Mutating a minibinder against a GYD domain

The target, a GYD domain superfamily sequence from the Terrabacteria group: MTFVTLVRLTTEGAKTIGEGRKRYEAYEKLVNDAGGRVVAAYGLLGEYDIVTVTELPNEKAAARIALAAGSRGTVSTQTLTAIPIKEFYDMAEEAVGAAKAAR

The starting design, a 93-residue helical minibinder: SKEEKLKALMAELKDFIDKLIEKKGLSDEEMIEAVKEFITELMKKYGVSKDEVFDYLEEKAKENGLEEAFKEFFKDDDSKGLLAAAGFYLASQ

Predicted structure:
């Protein structure tokens, strides 16, 4: 399953940004040890400071990683379950077909 | 024993977190706050301290080959480290 995590640094996270690389490396290791991988990660300009795209075995793995990262007090996160765009449209087309049949 | 208490505490915590995930689409912050309240209750129930729970979780991280990552995450932050340690341990299962 694919997840998108939007990250804002807290005041503490920004003050200690010199430690940020080590925090990211520990996060990546945690994702890997949970049976996942970090597909992409970017620093952002604007309201959010970092975005990650991860693959993880299930929503429980994603939620447990969010608990670990967010409880540290250096970041605030939003975790979104993502659907690959082709699968998203396949699901939408199936739902439209089912709605027509049910009429 | 204390190890038995800590094992039971973590089993209840895992079940609580799993139910939160299944119940509704909670935000990350809502989940963190709910777990913070619940682990406080569990520590009272089992008569264990924050330090005892943290040490147990550190031992489990060590058993899973995560000792260096664990130490890096949790240096200099004892009270905030407890919830992060719980998340870290459960994610490694």
């Amino acid at each position: 399953m694919t997840f998108v995590t939007l990250v804002r640094l807290t005041t503490e996270g920004a003050k200690t940004i010199g430690e940020g690389r080590k925090r990211y490396e520990a996060y990546e290791k945690l994702v890997n040890d949970a049976g996942g991988r970090v597909v992409a990660a970017y620093g952002l300009l604007g309201e959010y400071d970092i975005v990650t795209v991860t693959e993880l075995p299930n929503e429980k793995a994603a939620a447990r990683i969010a608990l670990a990262a967010g409880s540290r007090g250096t970041v605030s996160t939003q975790t979104l379950t993502a659907i690959p765009i082709k699968e998203f449209y396949d699901m939408a087309e199936e739902a439209v077909g089912a709605a027509k049949a049910a009429r | 024993s204390k190890e038995e208490k800590l094992k039971a505490l973590m089993a209840e915590l895992k079940d609580f977190i799993d139910k939160l995930i299944e119940k509704k689409g909670l935000s990350d912050e809502e989940m963190i706050e709910a777990v913070k309240e619940f682990i406080t209750e569990l520590m009272k129930k089992y008569g264990v301290s924050k330090d005892e729970v943290f040490d147990y979780l550190e031992e489990k991280a060590k058993e899973n080959g995560l000792e260096e990552a664990f130490k890096e995450f949790f240096k200099d932050d004892d009270s905030k480290g407890l919830l992060a340690a719980a998340g870290f341990y459960l994610a490694s299962q």

The site centered on the target helix running from E59 to R72, where basic K60, R64 and R72 lay among small or nonpolar residues such as A63, L67, A68 and G70. It was flanked by a helix carrying A26, K29, L30 and D33, and by a strand running from S76 to T79.

Every gain, loss and unchanged result below is a computational estimate, as is every structure. Each mutant was made from, and compared with, the template, meaning the best design up to that point.

1. The first mutation was A to I at position 86, in binder helix 5, where alanine had no consistent contact with the target. Predicted affinity rose. The isoleucine grazed target L67, while binder E29 lost its hydrogen bond to target S76. The larger nonpolar side chain may have filled space at the edge of the interface or steadied the binder's own helix. This mutant became the template.

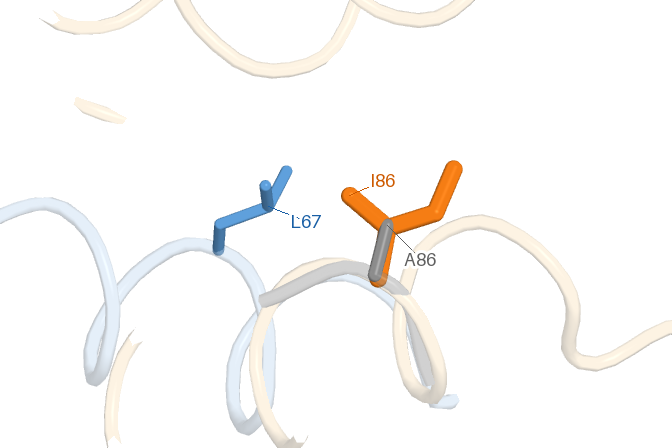
A to I at position 86, with the old side chain in gray, the new one in orange and target L67 in blue. Only one of the repeated predictions is pictured each time, with dashes for its possible hydrogen bonds; the text counts only contacts that most of the models share.

2. In helix 4, E to L at position 72 replaced a glutamate that only brushed target A26 and R72. The mutation was predicted to be tolerated, with no clear gain, and was not kept. Leucine settled against A26, and binder L90 gained a backbone hydrogen bond to target R64. Since acidic and nonpolar side chains served about equally, this position probably contributed little.

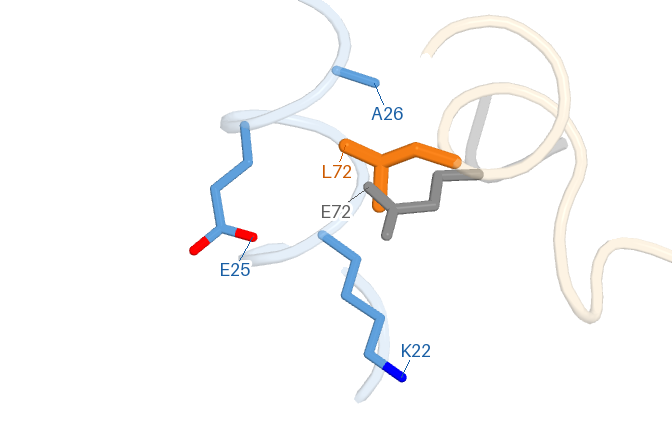
E to L at position 72, with target K22, E25 and A26.

3. F to G at position 73 removed a ring that lay against target A26, A68 and R72, from a residue that also made a backbone hydrogen bond to R72. Predicted affinity fell sharply. Glycine kept the hydrogen bond but none of the packing, which suggests that the ring's bridge between two target helices mattered. Glycine may also have loosened binder helix 4.

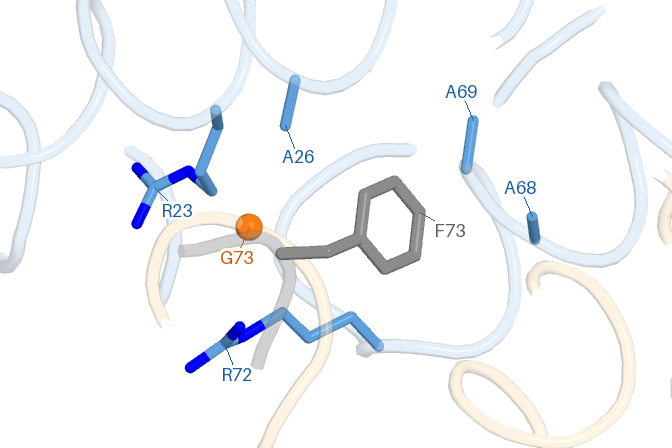
F to G at position 73, with target residues including A26, A68 and R72.

4. F to Q at position 73 exchanged the same ring, set among target A26, A68 and R72, for a polar amide. This was predicted to be highly damaging. Glutamine retained the A26 contact and the backbone hydrogen bond, but no longer packed against A68 or R72. A flexible polar chain was probably a poor substitute for a broad nonpolar face.

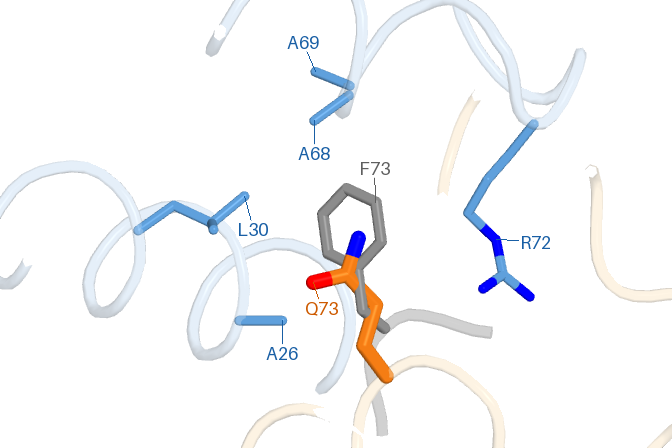
F to Q at position 73, with target A26, L30, A68, A69 and R72.

5. K to E at position 75 reversed the charge of a loop residue in marginal contact with target E19. Predicted binding was essentially unchanged, and the template kept its lysine. The glutamate sat near the like charge of E19, and binder E29 recovered its hydrogen bond to target S76. Water and loop movement may have softened any repulsion.

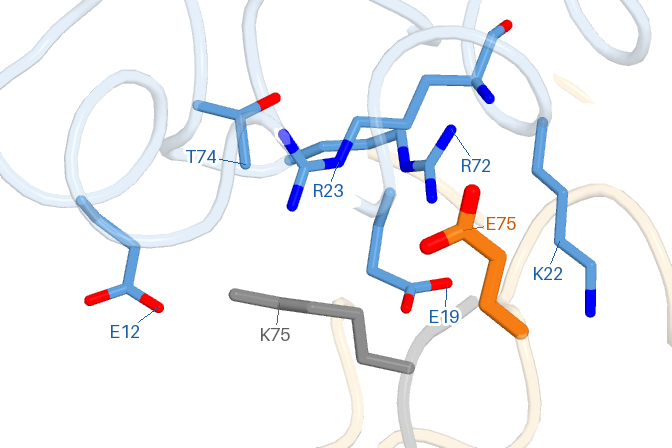
K to E at position 75, with target residues including E19, K22 and R23.

6. In helix 5, A to E at position 91 altered an alanine nestled against target L30, R64 and I65. The mutation was predicted to weaken binding greatly. The binder could no longer be placed on the target with confidence, so new contacts could not be assigned. Although R64 offered an opposite charge, the space was probably too tight and too nonpolar for a carboxylate.

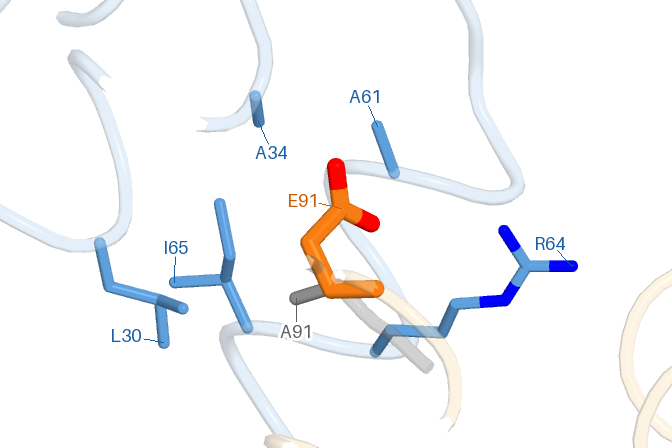
A to E at position 91, with target residues including L30, R64 and I65.

7. A to I at position 91 put a larger nonpolar group where the methyl had met target L30, R64 and I65. Predicted affinity dropped steeply, and no reliable bound arrangement emerged. Taken with the glutamate mutant, this pointed to a size limit, since a hydrophobic side chain helps only if there is room for it.

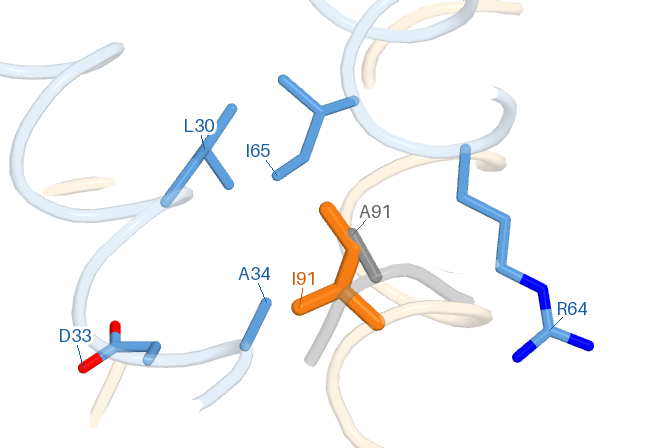
A to I at position 91, with target L30, D33, A34, R64 and I65.

8. A to S at position 91 added just a hydroxyl to the side chain touching target L30, R64 and I65. It was predicted to be damaging, though less so than the larger replacements. Serine still reached L30 and R64 but lost I65. It apparently fitted, yet a hydroxyl is costly to remove from water without a hydrogen-bond partner. Alanine stayed in the template.

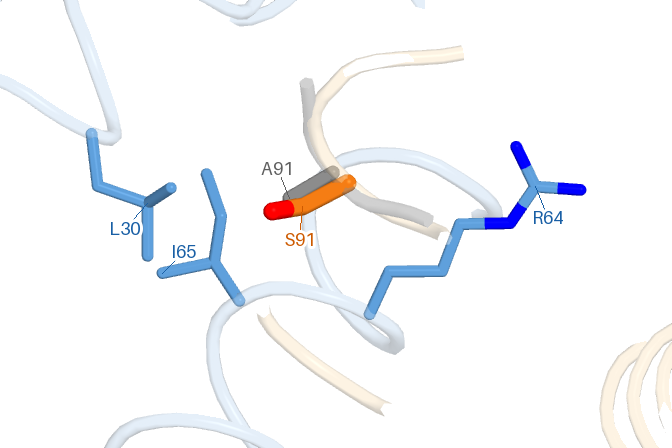
A to S at position 91, with target L30, R64 and I65.

9. F to L at position 73 put a branched aliphatic side chain in place of the ring contacting target A26, A68 and R72. A large fall in predicted affinity followed. Like glutamine, leucine kept only the A26 contact and the backbone hydrogen bond to R72. Nonpolar character alone therefore seemed insufficient without the reach and flat shape of phenylalanine.

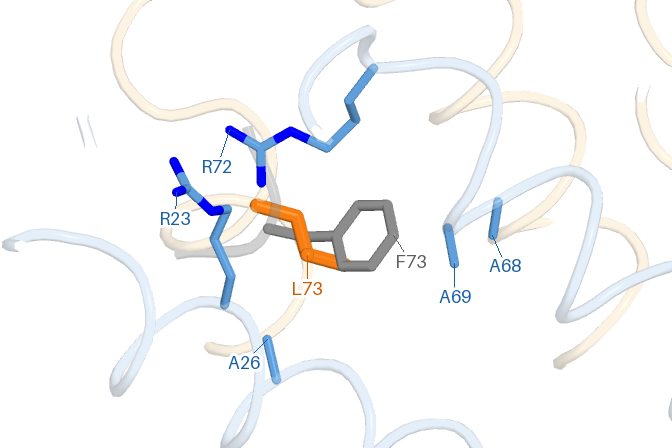
F to L at position 73, with target residues including A26, A68 and R72.

10. L to F at position 83 enlarged a helix 5 residue that lightly touched target L67 and S71. Binding was predicted to be much weaker. The phenylalanine skimmed S71 and lost L67, a change too small to explain the result. One possibility is that the ring disturbed packing within the binder.

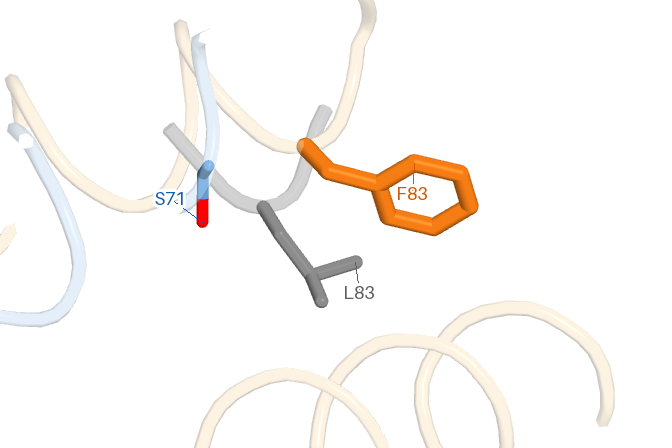
L to F at position 83, with target S71.

11. In helix 2, I to L at position 32 moved the branch point of a side chain resting on target L67 and G70. Predicted affinity fell. Leucine kept both contacts and added target S71, but neighboring binder M31 lost its packing against L67. The altered shape may have shifted the helix into a poorer fit, despite the extra contact.

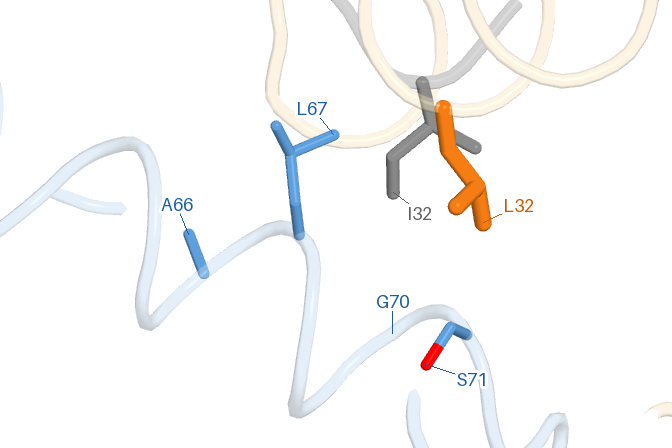
I to L at position 32, with target A66, L67, G70 and S71.

12. D to L at position 28 replaced an aspartate that lay against target T77 and Q78 and hydrogen-bonded to T77 and T79, including the T79 backbone. The mutation was predicted to be severely damaging, and the binder's placement became uncertain. A leucine side chain cannot form hydrogen bonds, so the binder had probably lost its anchor on the target strand.

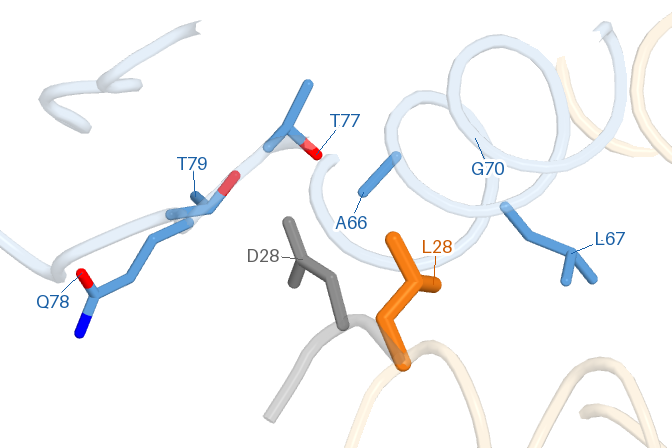
D to L at position 28, with target residues including T77, Q78 and T79.

13. A to W at position 69 introduced a bulky ring where the binder's alanine had contacted target K29. This was predicted to weaken binding. Tryptophan spread across target E25, A26 and K29, and binder E72 gained a salt bridge with target K22. However, binder F73 no longer packed against target A68, nor binder A91 against target L30. The added contact at the rim may have come at the expense of the central fit.

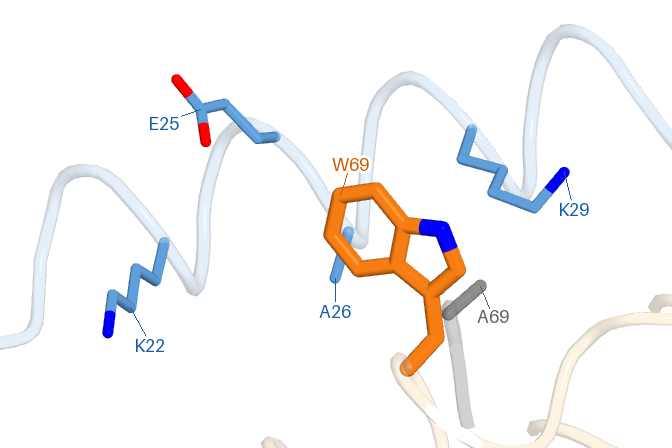
A to W at position 69, with target K22, E25, A26 and K29.

14. F to R at position 73 placed a long, positively charged side chain where the ring had met target A26, A68 and R72. Predicted affinity fell far below that of the template, and the model gave no trustworthy complex. Burying a charge among alanines and beside another arginine was probably unfavorable. The template retained phenylalanine.

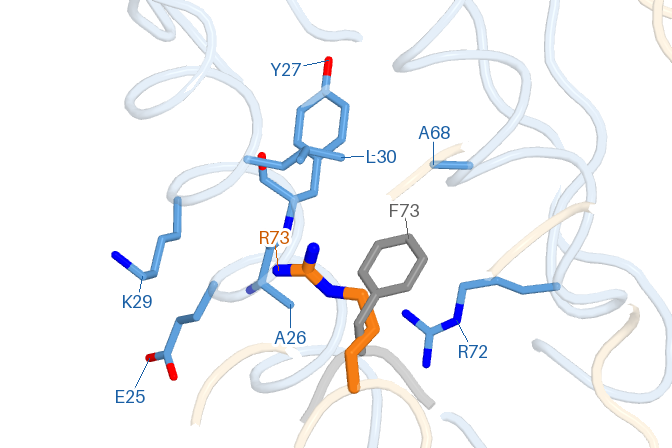
F to R at position 73, with the mutant laid onto the template's pose and target residues including A26, L30, A68 and R72.

15. G to V at position 87 added a branched side chain where helix 5 made glancing contact with target R64, L67 and A68. The predicted loss of binding was large, and no dependable binding mode was found. Glycine's sparse contacts may have reflected a close approach between the helices that left no room for valine.

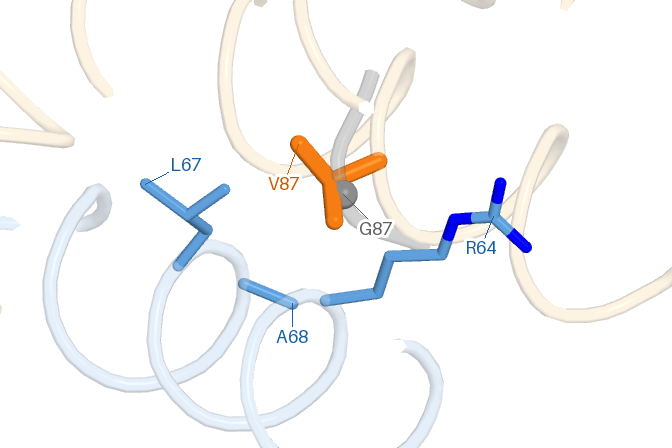
G to V at position 87, with target R64, L67 and A68.

16. D to N at position 28 turned the carboxylate bonded to target T77 and T79 into a neutral amide of similar size. It was predicted to be very damaging. As with leucine, the bound position could not be established. The strand probably needed the charge or the paired acceptor oxygens of aspartate, one of which asparagine replaces with a hydrogen-bond donor.

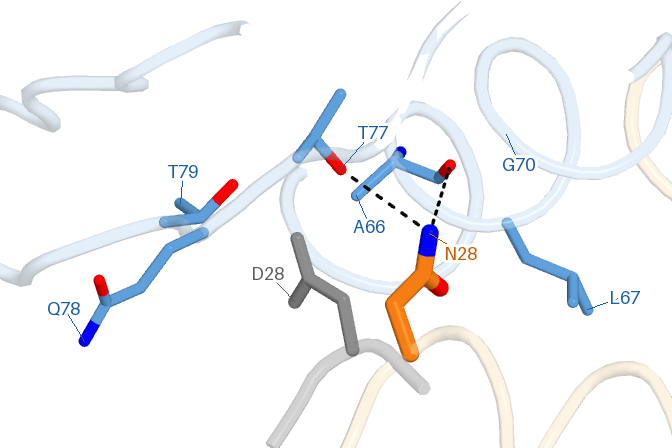
D to N at position 28, with target residues including T77, Q78 and T79.

17. L to I at position 90 reshaped a side chain lying along target R64. Predicted affinity declined. Isoleucine still contacted R64, but packing was lost between binder D18 and target K60, and between binder A69 and target K29. Branching next to the backbone suits a helix less well and may have changed how the binder sat.

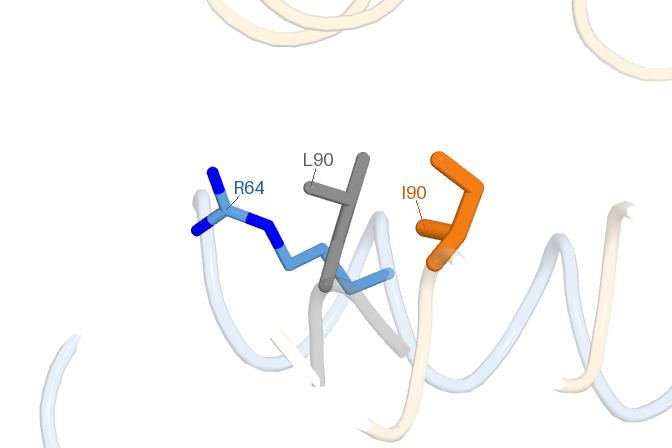
L to I at position 90, with target R64.

18. G to A at position 87 added only a methyl to the glycine that skirted target R64, L67 and A68. Binding was predicted to weaken sharply. Alanine pressed against L67 and A68, and some contacts formed elsewhere, but binder M31, A69 and A91 lost their packing against target A63, K29 and L30, respectively. Together with the valine mutant, this suggested that even a small side chain here acted as a wedge.

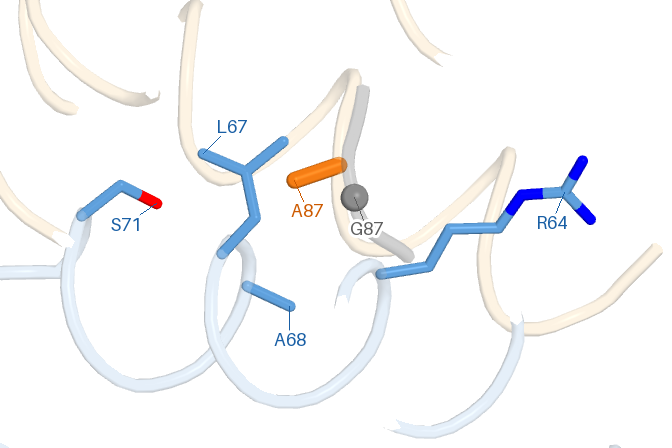
G to A at position 87, with target R64, L67, A68 and S71.

19. S to L at position 92 replaced a small polar residue near the end of helix 5 that just reached target L30. The mutation was predicted to be strongly advantageous. Leucine lay against target L30, D33 and A34, and binder F73 also gained contact with L30, although binder A91 lost it and binder A69 lost target K29. Leucine probably covered a nonpolar patch that serine had left exposed. This mutant became the template.

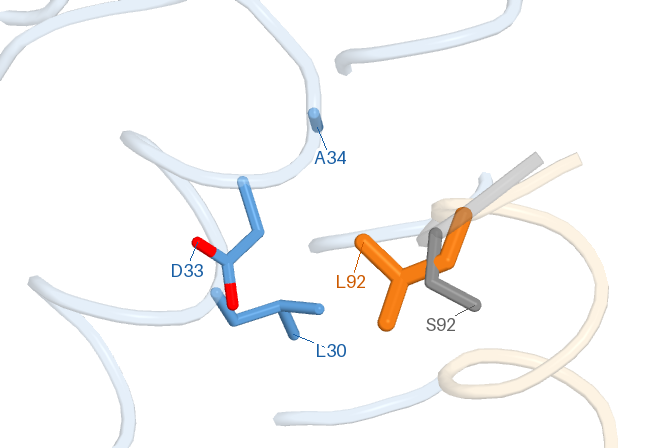
S to L at position 92, with target L30, D33 and A34.

The best design overall combined A to I at position 86 with S to L at position 92. Its predicted affinity was far above that of the starting design, and its interface was modelled with confidence.

Its sequence: SKEEKLKALMAELKDFIDKLIEKKGLSDEEMIEAVKEFITELMKKYGVSKDEVFDYLEEKAKENGLEEAFKEFFKDDDSKGLLAAIGFYLALQ

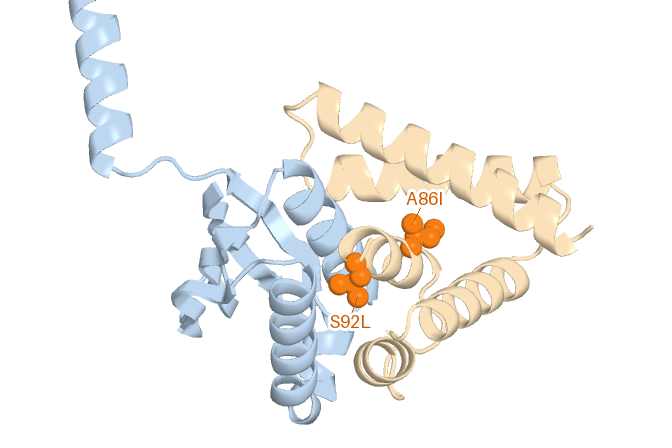
The final complex, with the target in pale blue, the binder in pale orange and the mutated side chains I86 and L92 as orange spheres.

The predictions favored a binder that fitted closely over the target's central helix and held on at both flanks. On the strand side, they called for aspartate at binder position 28, hydrogen-bonded to target T77 and T79. On the other side, they favored phenylalanine at position 73, spanning target A26, L30, A68 and R72, and leucine at position 92 against target L30, D33 and A34. Between these, binder M31, I32, V35 and L83 surrounded target L67, with isoleucine preferred to alanine at position 86. Binder L90 rested on target R64, which also formed a salt bridge with binder D18, a residue that was never varied.

Where helix 5 approached the target, the predictions favored glycine at binder position 87 and alanine at 91. They argued against extra bulk there or at 69 and 83, against polar side chains at 73 and 91, and against even conservative exchanges at 28, 32 and 90. Positions 72 and 75 each tolerated a change in charge without benefit. Overall, predicted binding was best served by adding nonpolar side chains where there appeared to be room, while preserving the aspartate, the aromatic ring and the small residues in the tightest spaces.